# Reading mutations in a minibinder against a heme-binding protein

The target is a heme-binding protein: MSKLKILGLTLLFSSTVAHSVELKQVYSLDLQTAKVLASEAERVCKNIHQNIAVAVVDQGGNTLYAHRHESVGSHNLDAAEQKAFTALSTKTATLALSQTANSNPDAKNLTTVSKLLLLGGGLPIRYQNQVVGAIGVAGAGGAKNDDYCAKSAIQILKNL

The starting binder is: MSLLERYKEEFLAYYEEMRKKTGMEPEDILSDFFENYVFAKKEEVEKEGLTVQQVFDELLDLIQ

Folding the sequences together gives this model.
């Protein structure tokens, strides 16, 4: 009669605590949505008899789409792109930033940042509580008009 | 005359004309002038050691 000796294999679980590099997944606008937003901003501003330059940037701040009515200057397109970048970077409407910087001494230092343009017409675009891009509008005859056209345009995304 | 003094002079002339002829609010006149005359010449402004936003602040003081 042979008794089977069971060799107990003790599994040593070594918990190696590895510090892993994690990559963040982000939503970003695509070109097709950027074109739709730009067309809506143009349509809204046409209703108030204004031609515009408009730029739409992705989550990384890169221009996806831009156009300019030929009656509006190339400097207005540059302004539109910079308003979009500012709105993306600060996650804030550039009209609100301008008002804050003008009325609050502690916020005045924002005016020294040359990459920012604290002038109405830039708005962040949000999806699921993330800024996924931004739009900038310029050339509509003043910062309040630029803001109106941009704000109205992004309403077409309200049900995202 | 400095660039900033030229902008102040040009802006005040623009402001009085636009205020009389359009009924635009002071801040709308300022933002229109800034975008089309100051920001348009950003490189010239920067050669003088200014930012366009610093010019905006100086012009804003003229209408407050």
């Amino acid at each position: 009669m042979s008794k089977l000796k069971i060799l107990g294999l003790t599994l040593l679980f070594s918990s190696t605590v590895a510090h892993s590099v994690e990559l963040k997944q982000v939503y970003s606008l695509d070109l097709q949505t950027a074109k739709v937003l730009a067309s809506e901003a143009e349509r809204v501003c046409k209703n108030i008899h204004q031609n515009i330059a408009v730029a739409v940037v992705d989550q990384g701040g890169n221009t996806l789409y831009a156009h300019r009515h030929e009656s509006v200057g190339s400097h207005n397109l540059d302004a539109a792109e910079q308003k979009a970048f500012t709105a993306l970077s600060t996650k804030t409407a550039t009209l609100a930033l301008s008002q804050t910087a003008n009325s609050n001494p502690d916020a005045k230092n924002l005016t020294t940042v040359s990459k920012l343009l604290l002038l109405g017409g830039g708005l962040p675009i949000r999806y699921q509580n993330q800024v996924v891009g931004a739009i900038g509008v310029a050339g509509a005859g003043g910062a309040k008009n630029d803001d109106y056209c941009a704000k109205s345009a992004i309403q077409i995304l309200k049900n995202l | 005359m400095s660039l900033l003094e030229r902008y102040k002079e040009e802006f005040l002339a623009y402001y009085e004309e636009m205020r009389k002829k359009t009924g635009m609010e002071p801040e709308d006149i300022l933002s229109d002038f800034f975008e089309n005359y100051v920001f348009a010449k950003k490189e010239e402004v920067e050669k003088e050691g200014l930012t366009v936003q610093q010019v905006f602040d100086e012009l804003l003081d003229l209408i407050q």

Every structure and binding outcome here is a computed prediction, not a measurement.

## Helix 3 near the target's N102

Problem: In the binder's helix 3, F56 grazes the target's N102 and L119, and D57 grazes its N102, K108 and T111. How does F56Y/D57M compare with the start?

Solution: It is a predicted gain and becomes the reference, the best design so far, on which further variants are built. M57 settles against target N102 and T111, and binder Q54 also reaches T111, while Y56 makes only light contact. Replacing a charge with a nonpolar chain may improve packing, though neither mutation is isolated.

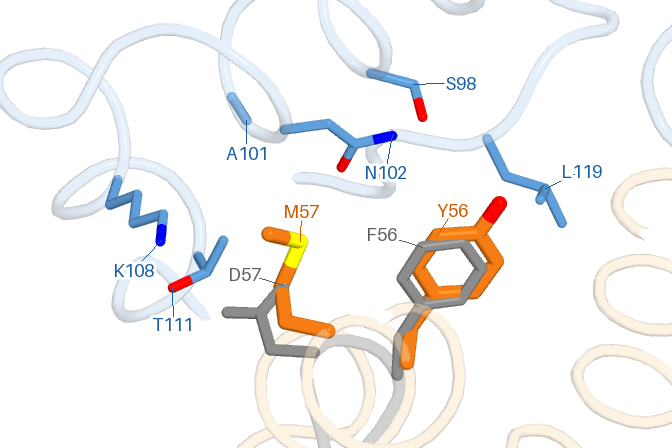
D57M and F56Y, with old side chains gray, new ones orange, and target residues including N102, T111 and L119 blue. Only one of the repeated predictions is pictured each time, with dashes for its possible hydrogen bonds; some don't hold up in repeat predictions, and the text doesn't count them.

Problem: Binder Y56 only brushes the target's S98, N102 and L119. What does Y56A do?

Solution: It is expected to hurt greatly. A56 keeps no steady contact with the target. Such light contacts hardly explain the loss; the ring may also support the binder's fold.

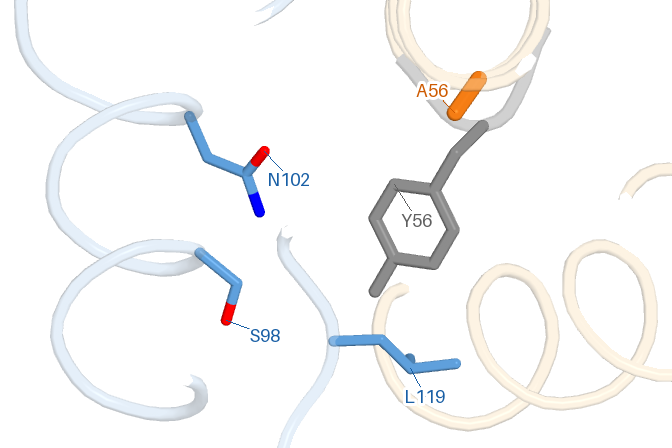
Y56A beside target S98, N102 and L119.

## Helix 2 near the target's K83

Problem: In helix 2, binder E35 forms a salt bridge with target K83, hydrogen-bonds to N76 and the G139 backbone, and lies against A79, L119 and A138. Binder K42 hydrogen-bonds to target Q82 and the S114 backbone. How does E35Y/K42Y fare?

Solution: The predicted loss is large, and the binder cannot be placed reliably. Tyrosine cannot replace the salt bridge, a plausible cause, but either mutation could contribute.

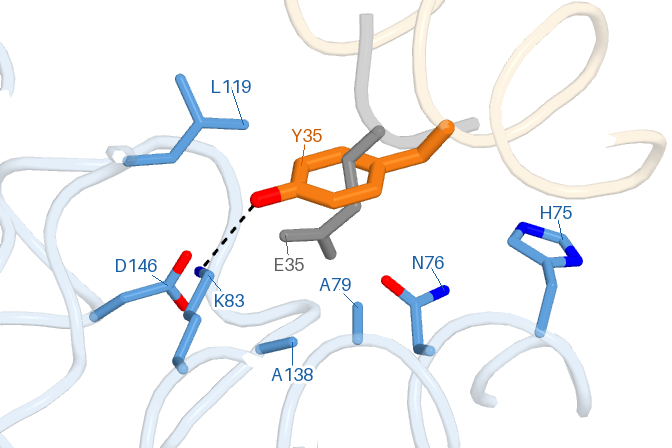
E35Y near target N76, A79 and K83.

Problem: Binder D28, in helix 2, skims the target's G141, G142 and K144, while E35 pairs with target K83. What follows from D28L/E35F?

Solution: This pair is expected to hurt. F35 still rests on target A79 and L119, and its backbone bonds to H75, but the links to K83, N76 and G139 vanish. Binder S31 also leaves target A143. Nonpolar packing seems a poor substitute for these polar contacts.

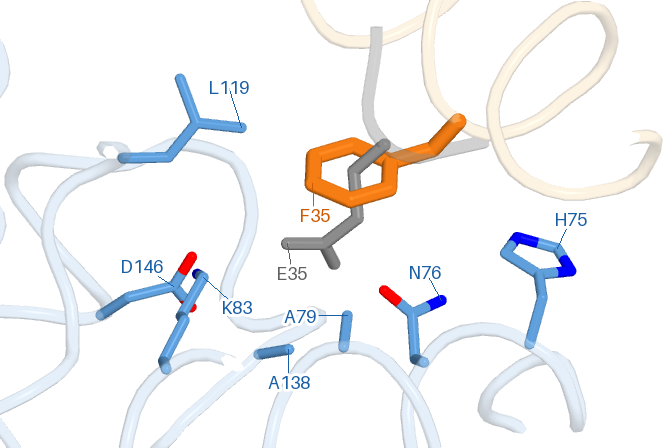
E35F among target H75, A79, K83 and L119.

## Around the target's T111

Problem: The binder's loop residue M24 grazes target G141, and Q53 in helix 3 rests against target T111 and L118. What is the effect of M24H/Q53Y?

Solution: A large predicted loss results. Y53 gains hydrogen bonds to the target backbone at L116 and L118, but binder F34, K42 and T51 lose contacts with target L117, Q82 and T111, respectively. The bulky ring may displace its neighbors, although H24, still grazing G141, could share the blame.

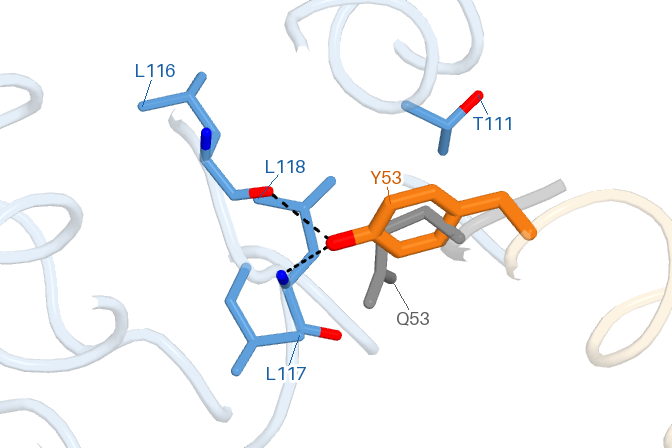
Q53Y beside target T111, L116, L117 and L118.

Problem: Binder A40, in helix 2, touches target H75, and M57 meets target N102 and T111. How does A40Q/M57E compare with the reference?

Solution: It is expected to hurt badly. Q40 stays on H75, but E57 keeps only T111, and binder N36 loses its hydrogen bond to target N76. Position 57 may disfavor an acid, though the effects are not separated.

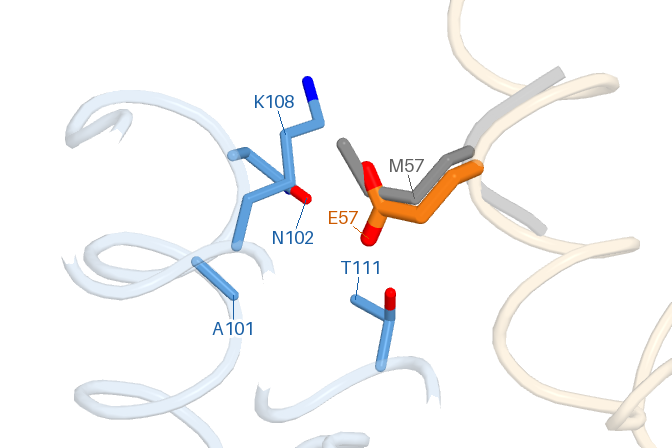
M57E near target N102, K108 and T111.

Problem: Binder F39, in helix 2, lies across target D78, A79, Q82 and L117, while Q53 contacts target T111 and L118. What happens with F39K/Q53M?

Solution: The variant shows a large predicted loss, with no dependable placement on the target. Exchanging a broad ring for a charged chain may be costly, as may removing the amide at 53.

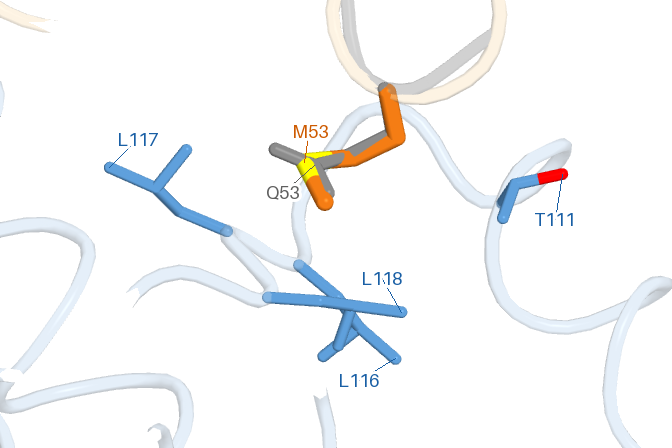
Q53M laid onto the reference's pose, with target T111, L116 and L118.

## Along helix 2

Problem: Binder D28 lies lightly against target G141, G142 and K144, and K42 bonds to target Q82 and S114. What does D28R/K42N do?

Solution: It is expected to hurt severely, and the binding geometry becomes uncertain. Arginine might repel K144, and the shorter asparagine might not reach the lysine's partners.

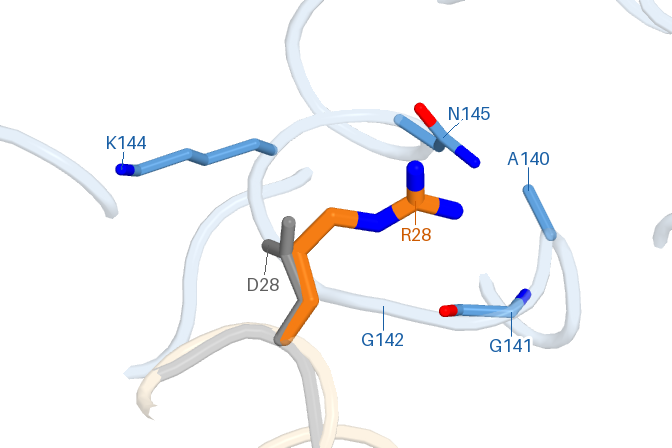
D28R laid onto the reference's pose, near target G141, G142 and K144.

Problem: Binder S31 nestles against target A143 and hydrogen-bonds to its backbone, while F39 covers the target patch around A79 and L117. How does S31M/F39M fare?

Solution: The predicted loss is large, and no trustworthy arrangement emerges. Methionine offers neither serine's hydroxyl nor phenylalanine's flat face, so either change could be responsible.

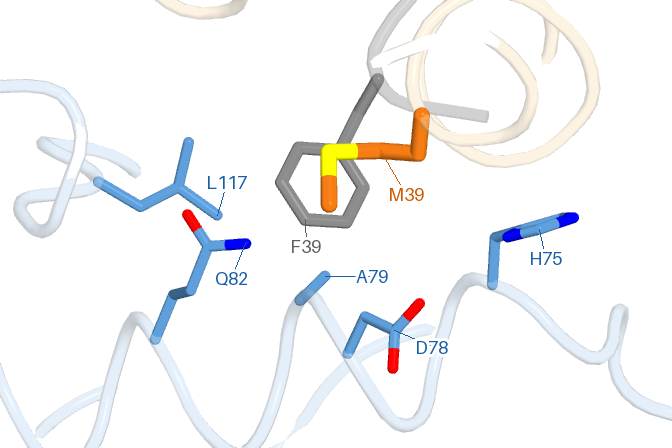
F39M with target D78, A79, Q82 and L117.

Problem: Binder D28 has only glancing contact with target G141, G142 and K144. What does D28Y do alone?

Solution: It brings a large predicted loss. Y28 leans on K144, but binder E35 loses its bond to target N76 and its contact with A138. The ring may shift helix 2, gaining one contact at the expense of more useful ones.

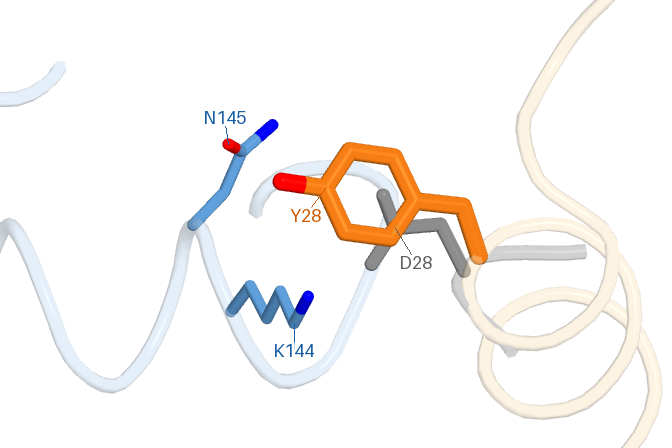
D28Y beside target K144 and N145.

Problem: Binder E35 reaches target K83, N76 and G139, and M57 sits against target N102 and T111. What comes of E35D/M57L?

Solution: Together they are expected to hurt greatly, leaving the binder's position unresolved. Aspartate keeps the charge but is one carbon shorter, so it may fall short of those partners. The part played by L57 is unclear.

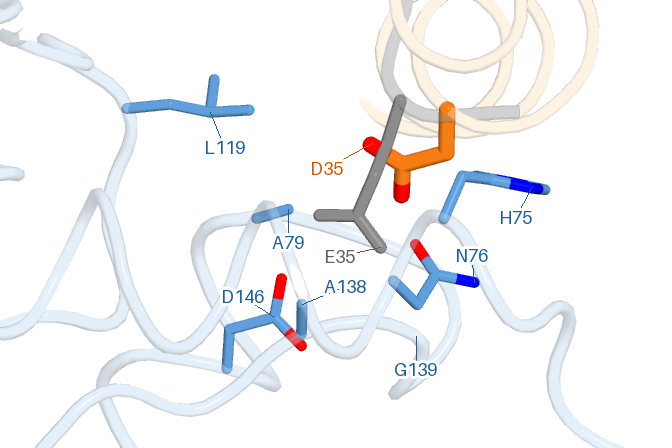
E35D near target N76, A138 and G139.

Problem: Binder D28 holds a carboxylate near target K144 and skims G141 and G142. How does D28A compare?

Solution: This is a predicted loss. A28 brushes only the glycines, and hydrogen bonds from binder S31 to target A143 and binder N36 to target N76 disappear. Aspartate may help align the helix through attraction to K144, which would fit every replacement tried here.

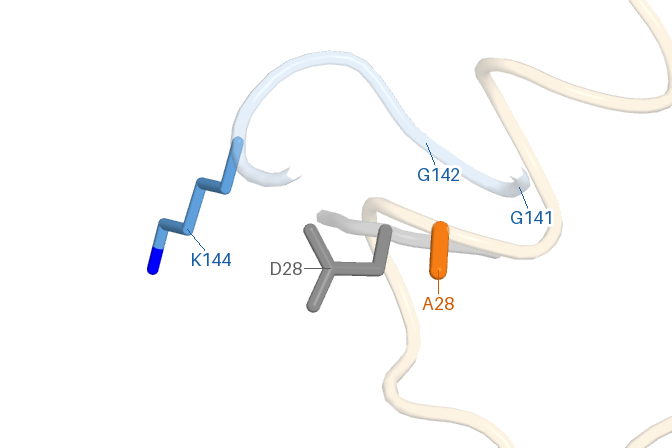
D28A with target G141, G142 and K144.

Problem: Binder D32 skims target G141 and G142, and F39 contacts target D78, A79, Q82 and L117. What does D32M/F39D do?

Solution: A large loss is predicted, without a reliable model of the complex. D39 would remove the ring and put an acid near target D78, a likely penalty, though M32 is not tested alone.

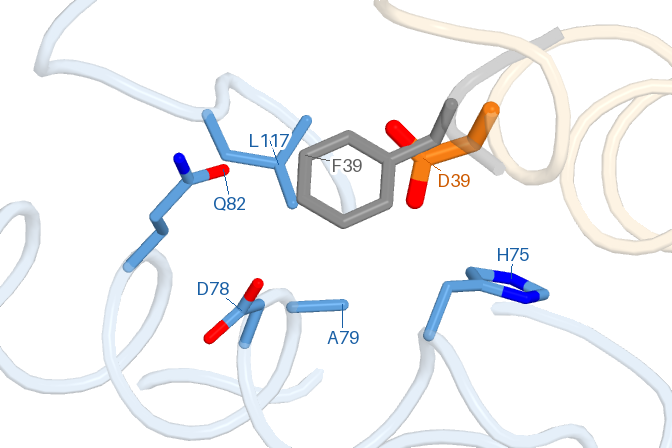
F39D near target D78, A79, Q82 and L117.

## Along helix 3

Problem: Binder Q54 rests on target T111, and L60 on target N102. What is the effect of Q54M/L60F?

Solution: Predicted binding is essentially unchanged, so the reference stays. M54 moves to target T112, and F60 remains on N102. These positions may be tolerant, unless opposing effects cancel.

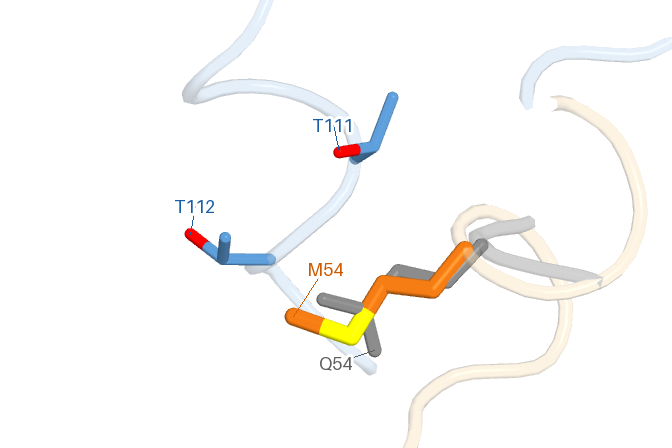
Q54M beside target T111 and T112.

Problem: Binder Q53 lies against target T111 and L118. What does shortening it with Q53N do?

Solution: It is expected to help greatly, and this variant becomes the reference. N53 keeps both contacts and adds hydrogen bonds to the target backbone at L116 and L118. Binder Y56 now presses on target L119, and binder M57 on target S98. Y53 bonded to the same backbone, so the advantage probably lies in doing so with a compact side chain that lets helix 3 sit close.

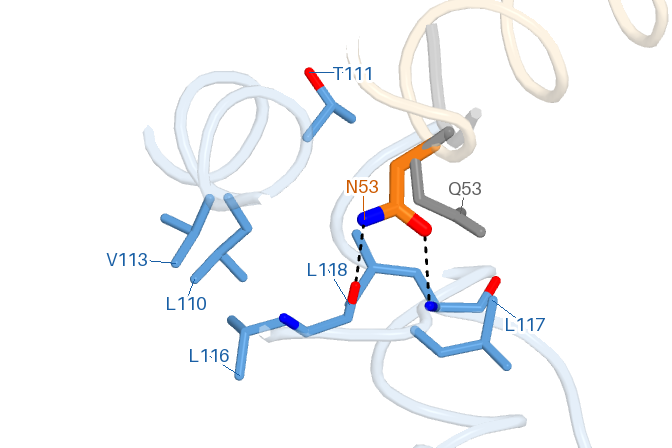
Q53N with target T111, L116, L117 and L118.

## Across helices 2 and 3

Problem: Binder E35 links to target K83, N76 and G139, while A40 touches target H75. How does E35D/A40Q fare with N53 in place?

Solution: The outcome is a predicted loss. D35 has only a hydrogen bond from its backbone to H75. Q40 still touches H75, but binder N36 loses its bond there. This suggests that reach matters as well as charge at 35, though Q40 may contribute.

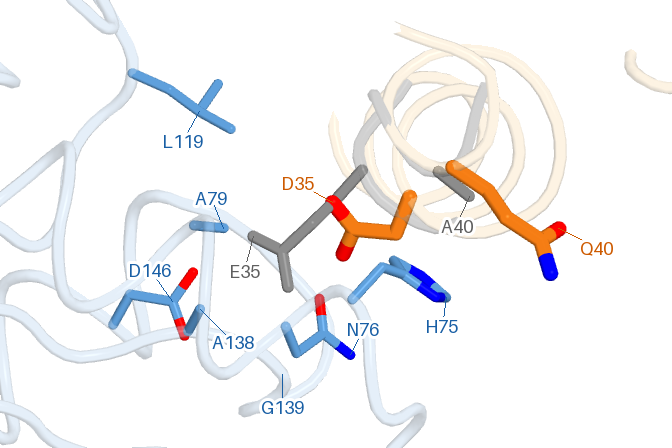
E35D and A40Q near target H75, N76 and G139.

Problem: Binder F34, in helix 2, contacts target L117 and L119, and M57 contacts target S98, A101, N102 and T111. What follows from F34A/M57L?

Solution: The pair is expected to help, and both mutations enter the reference. A34 retains only L119, L57 lies against target N102 and K108, and binder D28 settles onto target K144. Less bulk may let the binder seat better, but the contacts do not clearly explain the gain, and neither mutation can claim it alone. The result does make E35D the likelier culprit in E35D/M57L.

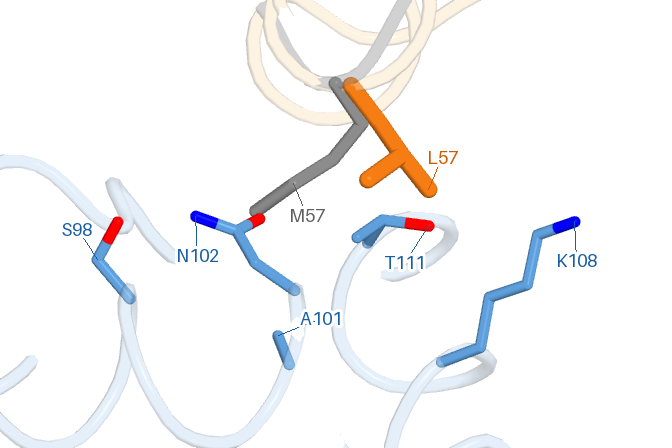
M57L among target S98, N102, K108 and T111.

Problem: Binder E35 keeps its polar links to target K83, N76 and G139, and Y56 rests on target N102 and L119. What does E35M/Y56N do?

Solution: It is expected to hurt. M35 touches target H75 and A79 but gives up those links, N56 merely brushes L119, and binder S31 leaves target A143. Losing the acid and losing the ring probably both cost something.

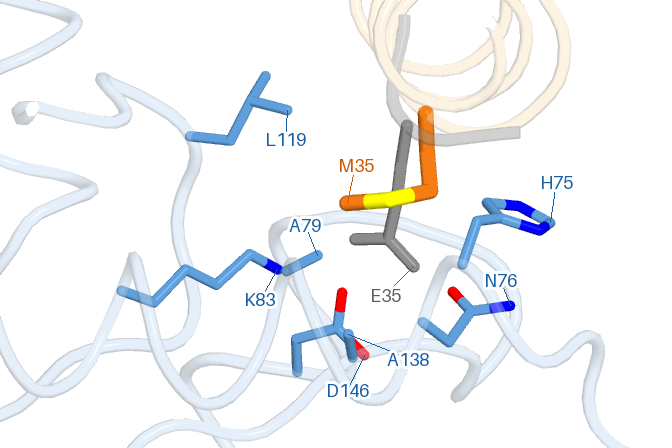
E35M near target H75, A79 and K83.

Problem: Binder F39 spans target D78, A79, Q82 and L117. How does F39L compare with the reference?

Solution: A loss is predicted. L39 reaches only L117, and binder E35 shifts, losing target N76 and A79. Hydrophobicity alone seems insufficient without the ring's breadth.

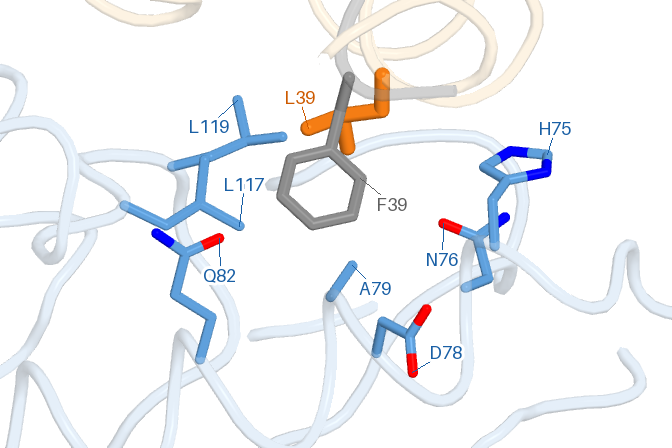
F39L with target D78, A79, Q82 and L117.

## The whole interface

The best design carries F34A/Q53N/F56Y/D57L, a large predicted gain over the start: MSLLERYKEEFLAYYEEMRKKTGMEPEDILSDFAENYVFAKKEEVEKEGLTVNQVYLELLDLIQ

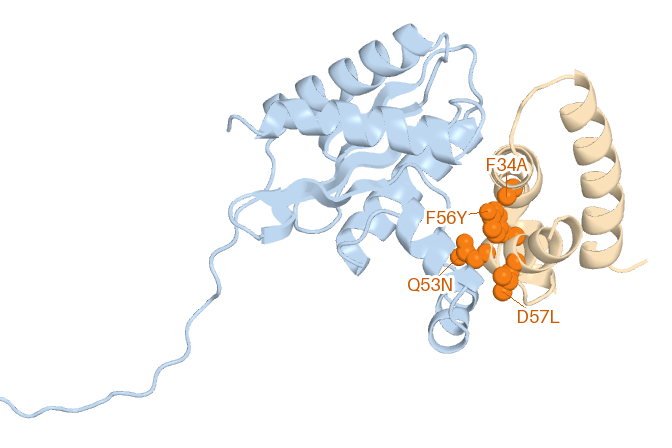
The final complex, with the target pale blue, the binder pale orange, and side chains that differ from the start as orange spheres.

On the binder's helix 2, the predictions favor glutamate at 35, long enough to reach target K83, N76 and G139 despite the nearby acid D146. They also favor phenylalanine at 39, covering target D78, A79, Q82 and L117, and aspartate at 28, near target K144. Binder S31 and N36 supply hydrogen bonds that often vanish in poorer variants.

On helix 3, they favor a short amide at 53 that bonds to the target backbone at L116 and L118, an aromatic ring at 56, and a nonpolar chain at 57, with L57 doing best alongside A34. Positions 54 and 60 appear more permissive.

The predictions argue against shortening or neutralizing E35, replacing D28, removing the rings at 39 and 56 and, on the weaker evidence of paired mutations, placing bulk at 53 or an acid at 57.